A tyrosine on one of the target's helices offers its ring to the binder, at a site that also takes in a glycine-proline loop and several other helices. The target is a methyltransferase domain-containing protein from Debaryomycetaceae, and the binder is a helical miniprotein of 94 residues. Every structure and binding effect here is computed, not measured.

Target sequence: MTEEQAYYKKGFHKSVADTHAGRTVENSSKFTLSVLKPDFKVLDVGSGPGTITVDFAQRYLTKNGGSIIGIEPTQELIDQADAYKKEAAPELKNIKFQLGSVYKIPFDNDTFDLVHAHQVVVHLQDPILALQEMKRVTKPGGFVCVKDGDLESSIITPEKYEPLKQSRLLKAKNSNSTDIRGGRKLRERAIRAGYEPENIVSSLSYWLIGDTRASKQNWASLLKSREQHGGEVMYPNDKERDNLAREQNIELLDEWGKDVAALYAVTNFEIIYKKPFP

Starting binder: GPEETAKEYMKEFEEIKKKYPDADPGALALVKVILASILKVYVKMIKENRPATESELDALDYQIETAIGMVEGEEYGGPLSELLLKAYDLVLSN

Each round mutates the incumbent, the best binder so far, and mutations carry forward only when the variant replaces it.

Round 1 changes M to W at position 70 and S to H at position 81, which respectively touch target R23 and hydrogen-bond to target N218. Swapped into the incumbent, the pair impairs predicted binding. No reliable pose emerges, and neither mutation can be blamed alone.

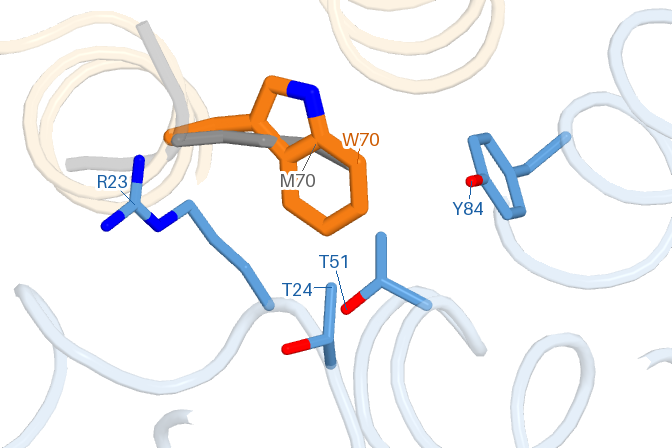
M to W at position 70 near target R23, T51 and Y84, with the old side chain gray, the new one orange and target residues blue. In every panel, a dashed line is a polar contact in that particular model; some don't hold up in repeat predictions, and the text doesn't count them.

Round 2 changes L to V at position 30, where helix 2 rests against target T51 and Y84. The modelled interaction suffers badly. The variant cannot be placed with confidence, but valine may be too short to reach these partners.

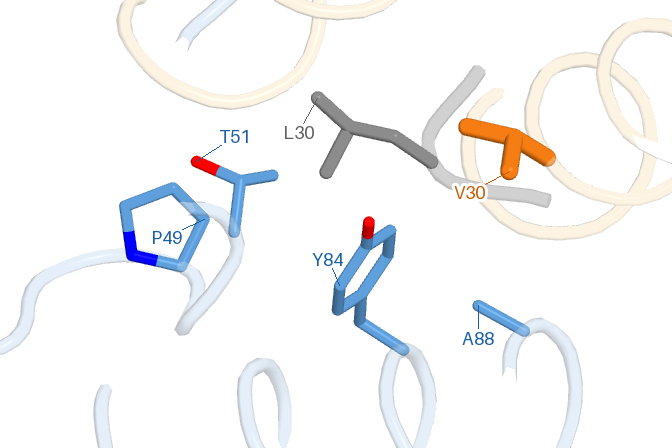
L to V at position 30, beside target T51 and Y84.

Round 3 changes V to L at position 71, a helix 3 residue without lasting target contact. The mutation gives a predicted affinity that is conserved. Leucine also stays clear of the target, which probably explains this, although two hydrogen bonds lapse elsewhere.

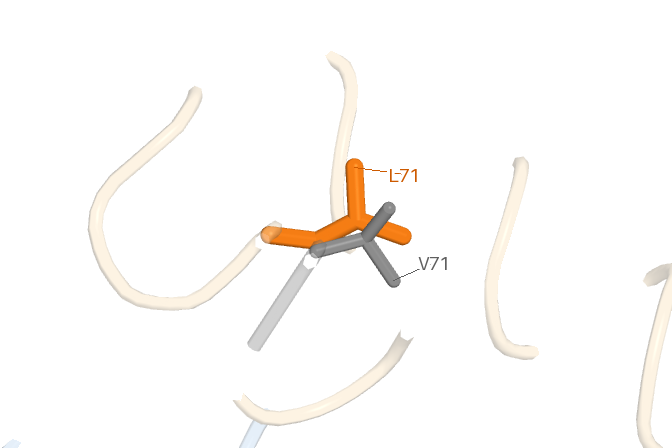
V to L at position 71, with no target residue close enough to draw.

Round 4 changes L to Y at position 30, again replacing the leucine against target T51 and Y84. Our model suggests that recognition is unaffected. Tyrosine keeps both partners and adds target P49 as the pose shifts, so a longer side chain apparently fits.

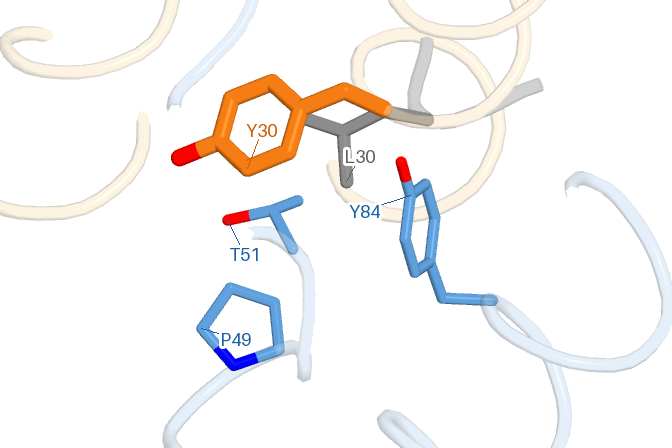
L to Y at position 30, with target P49, T51 and Y84.

Round 5 combines L to W at position 30 with L to Q at position 92, whose leucine touches target H229. The computed verdict is unfavorable. There is no dependable pose; tryptophan may be too bulky, or glutamine may forfeit useful packing.

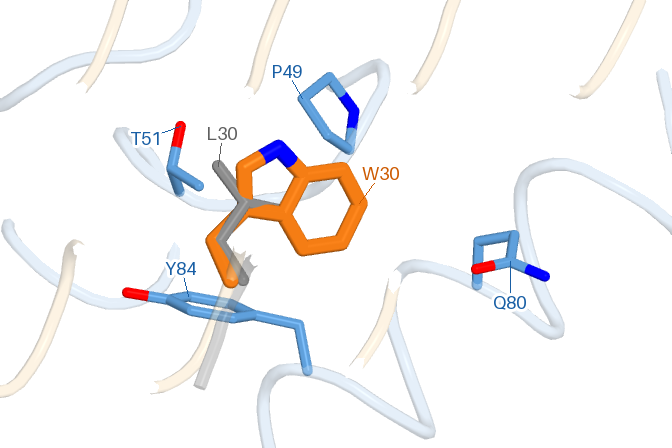
L to W at position 30, among target P49, T51, Q80 and Y84.

Round 6 changes D to L at position 58, where helix 3 grazes target Y7. The swap does not alter predicted binding. Leucine meets target F12, a gain perhaps offset by binder D61 losing its packing against target R226.

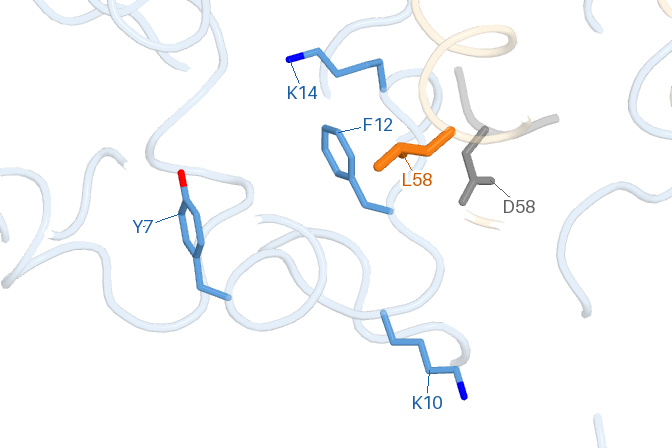
D to L at position 58, near target Y7 and F12.

Round 7 changes Y to V at position 62 and E to G at position 72. The tyrosine covers target K14, G48 and P49, and the glutamate touches target S215. The modelled interaction is unaffected. Valine contacts target H13, while glycine's backbone hydrogen-bonds to target S215 and N218, possibly compensating for the lost ring.

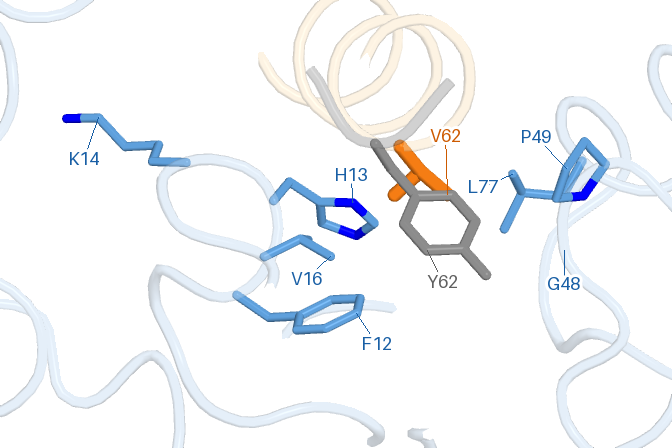
Y to V at position 62, with target H13, K14, G48 and P49.

Round 8 changes G to I at position 78, where helix 4 only brushes target N218. Introduced into the binder, it gives a predicted affinity that is greatly improved, and this variant becomes the incumbent. Isoleucine lies against target A214 and Q217, probably burying surface that glycine leaves open. Replacing glycine may also steady the helix.

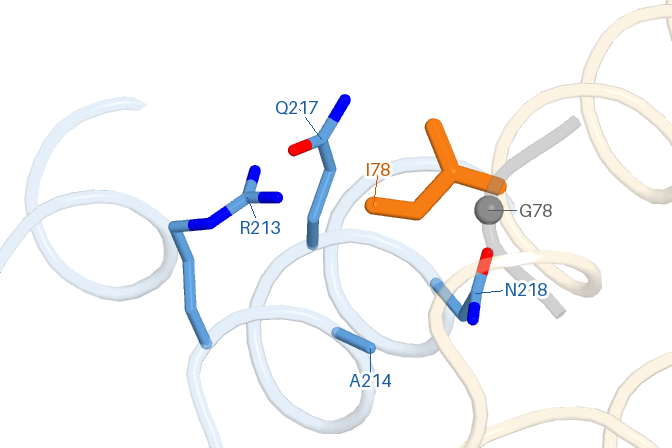
G to I at position 78, beside target A214, Q217 and N218.

Round 9 changes Y to F at position 62 and D to L at position 89. The tyrosine now touches target F12, G48, P49 and L77, and the aspartate hydrogen-bonds to target H229. Our model suggests no change in recognition. Phenylalanine keeps all those partners but F12, and leucine leans on H229, so both polar groups seem dispensable.

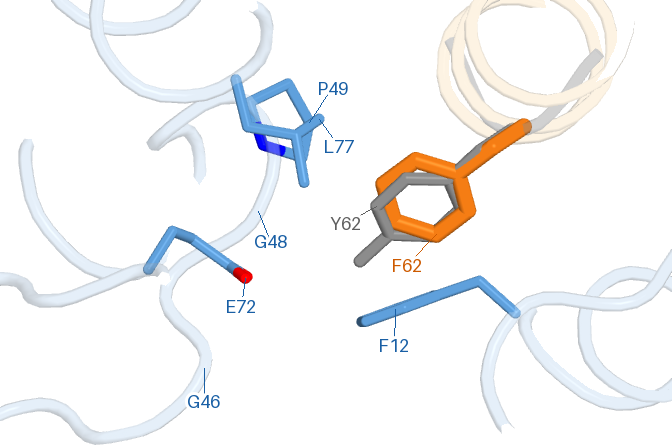
Y to F at position 62, among target F12, G48, P49 and L77.

Round 10 changes V to R at position 33, tucked against target A83, Y84 and E87. The prediction is strongly unfavorable. No trustworthy pose results; a long, charged side chain probably cannot fit this close meeting of helices.

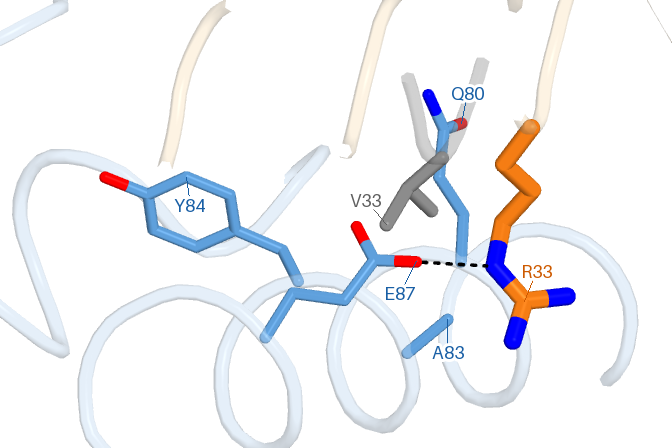
V to R at position 33, facing target A83, Y84 and E87.

Round 11 changes E to A at position 54, which forms a salt bridge with target K9. In the incumbent, the change leaves predicted binding as it is. Alanine makes no persistent contact, suggesting that the bridge contributes little.

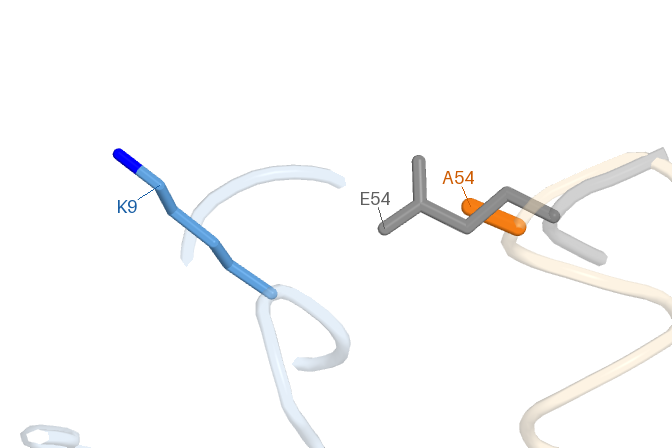
E to A at position 54, near target K9.

Round 12 changes I to Q at position 78, replacing the side chain against target A214 and Q217. The computed interaction suffers greatly. Glutamine only skims target A214 and N218, the pose shifts, and binder Y62 loses several partners. New salt bridges to target R226 apparently cannot replace the nonpolar packing.

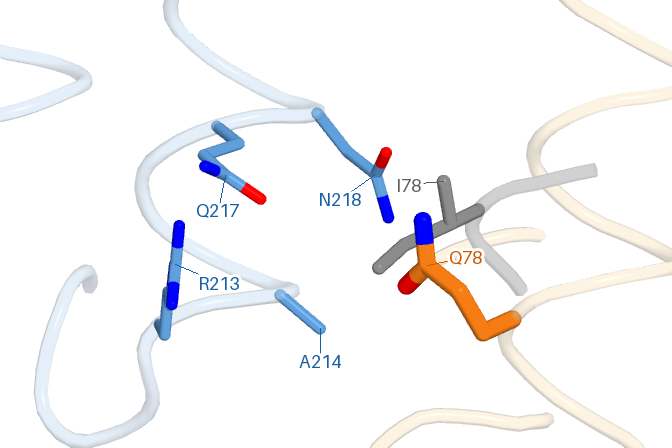
I to Q at position 78, with target A214, Q217 and N218.

Round 13 changes E to W at position 54, the partner of target K9, and E to V at position 72, which touches target H20 and hydrogen-bonds to S215 and N218. Predicted affinity is conserved. Tryptophan finds no stable partner, while valine contacts target A21, S215 and W219. The backbone bonds from position 72 survive and may matter more than its side chain.

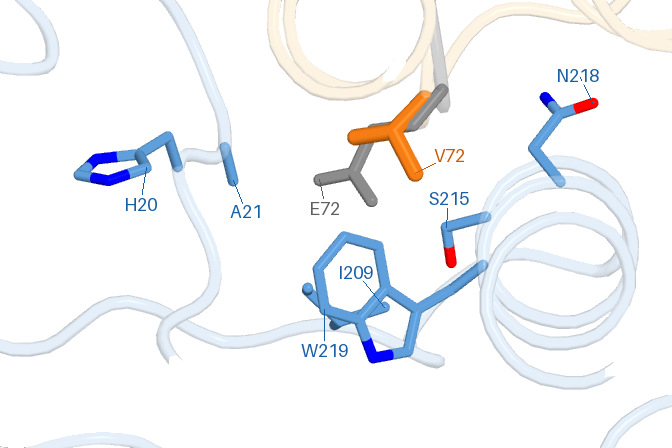
E to V at position 72, among target A21, S215, N218 and W219.

Round 14 changes G to K at position 26, hardly in contact with target Y84, and D to Y at position 58, now against target K9. Our model suggests that the pair enhances recognition, and both carry forward. Lysine forms a salt bridge with target D55 and a hydrogen bond with target Q58, while tyrosine meets target H13. Charge pairing, aromatic packing or both could be responsible.

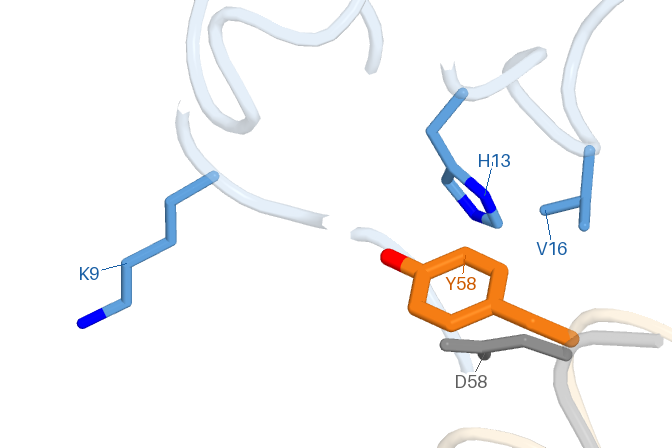
D to Y at position 58, near target K9, H13 and V16.

Round 15 changes E to G at position 72, this time alone, where glutamate engages target S215, N218 and W219. The computed verdict is no effect. Glycine retains the backbone bonds to target S215 and N218, further evidence that the main chain does the work.

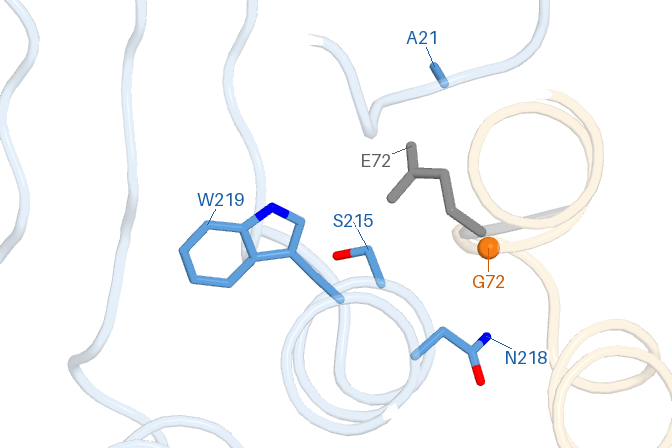
E to G at position 72, beside target S215, N218 and W219.

Round 16 changes Q to G at position 63, where helix 3 presses on target Q80. The swap boosts predicted binding and joins the incumbent. Glycine scarcely reaches the target, but binder I34 and the backbone of binder A59 now engage Q80, which loses its hydrogen bond to binder S37. Removing bulk may let the helices settle around Q80.

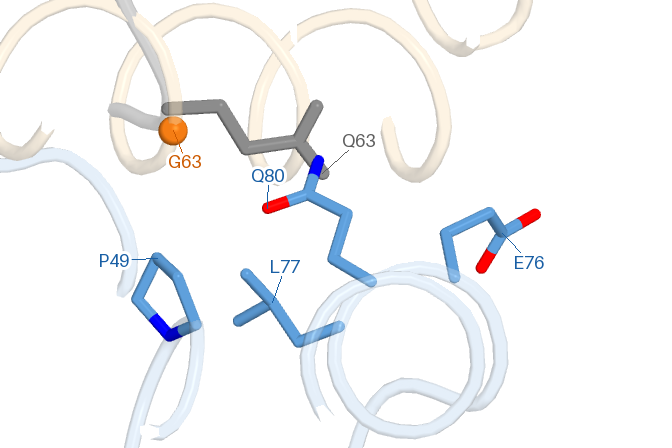
Q to G at position 63, with target P49, L77 and Q80.

Round 17 changes E to K at position 72, still bonded to target S215 and N218. The modelled interaction is unaffected. Lysine adds contacts with target H20 and I209 and preserves the backbone bonds, which likely explains why even reversed charge is tolerated.

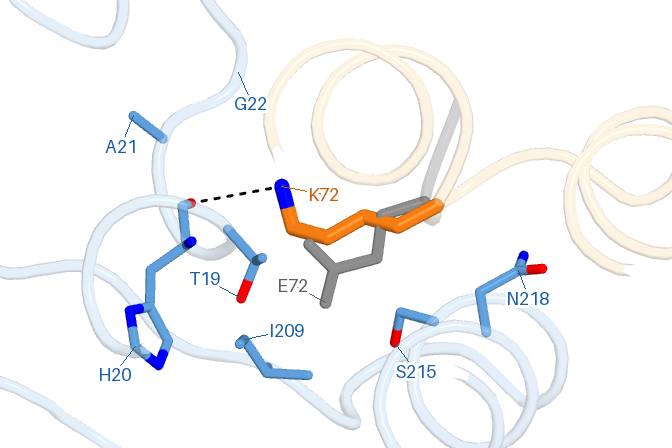
E to K at position 72, among target H20, I209, S215 and N218.

The best design is the round 16 variant, predicted to bind far better than the start. It carries G to K at position 26, D to Y at position 58, Q to G at position 63 and G to I at position 78.

Final binder: GPEETAKEYMKEFEEIKKKYPDADPKALALVKVILASILKVYVKMIKENRPATESELYALDYGIETAIGMVEGEEYGIPLSELLLKAYDLVLSN

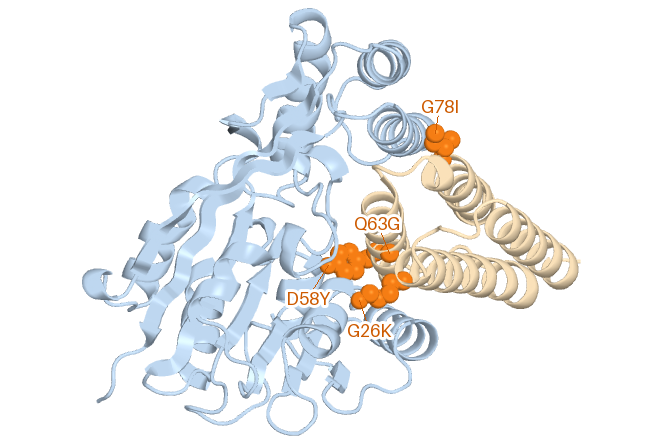
The final complex, with the target pale blue, the binder pale orange and side chains that differ from the start as orange spheres.

The predictions favor a binder with nonpolar packing in two places: I78 against target A214 and Q217, and L30 and V33 around target Y84. Position 30 needs the reach of leucine or tyrosine, position 33 suits a compact side chain, and glycine at position 63 appears to make room for target Q80. Binder K26 and Y58 are favored as a pair, the lysine meeting target D55 and the tyrosine ending up against target F12 and L77. Position 72 bonds through its backbone and accepts varied side chains, while the salt bridge at position 54 is optional.

The predictions argue most strongly against valine at position 30, arginine at position 33, and glutamine or glycine at position 78. Binder W70 with H81, and W30 with Q92, are also disfavored, though the evidence covers them only as pairs.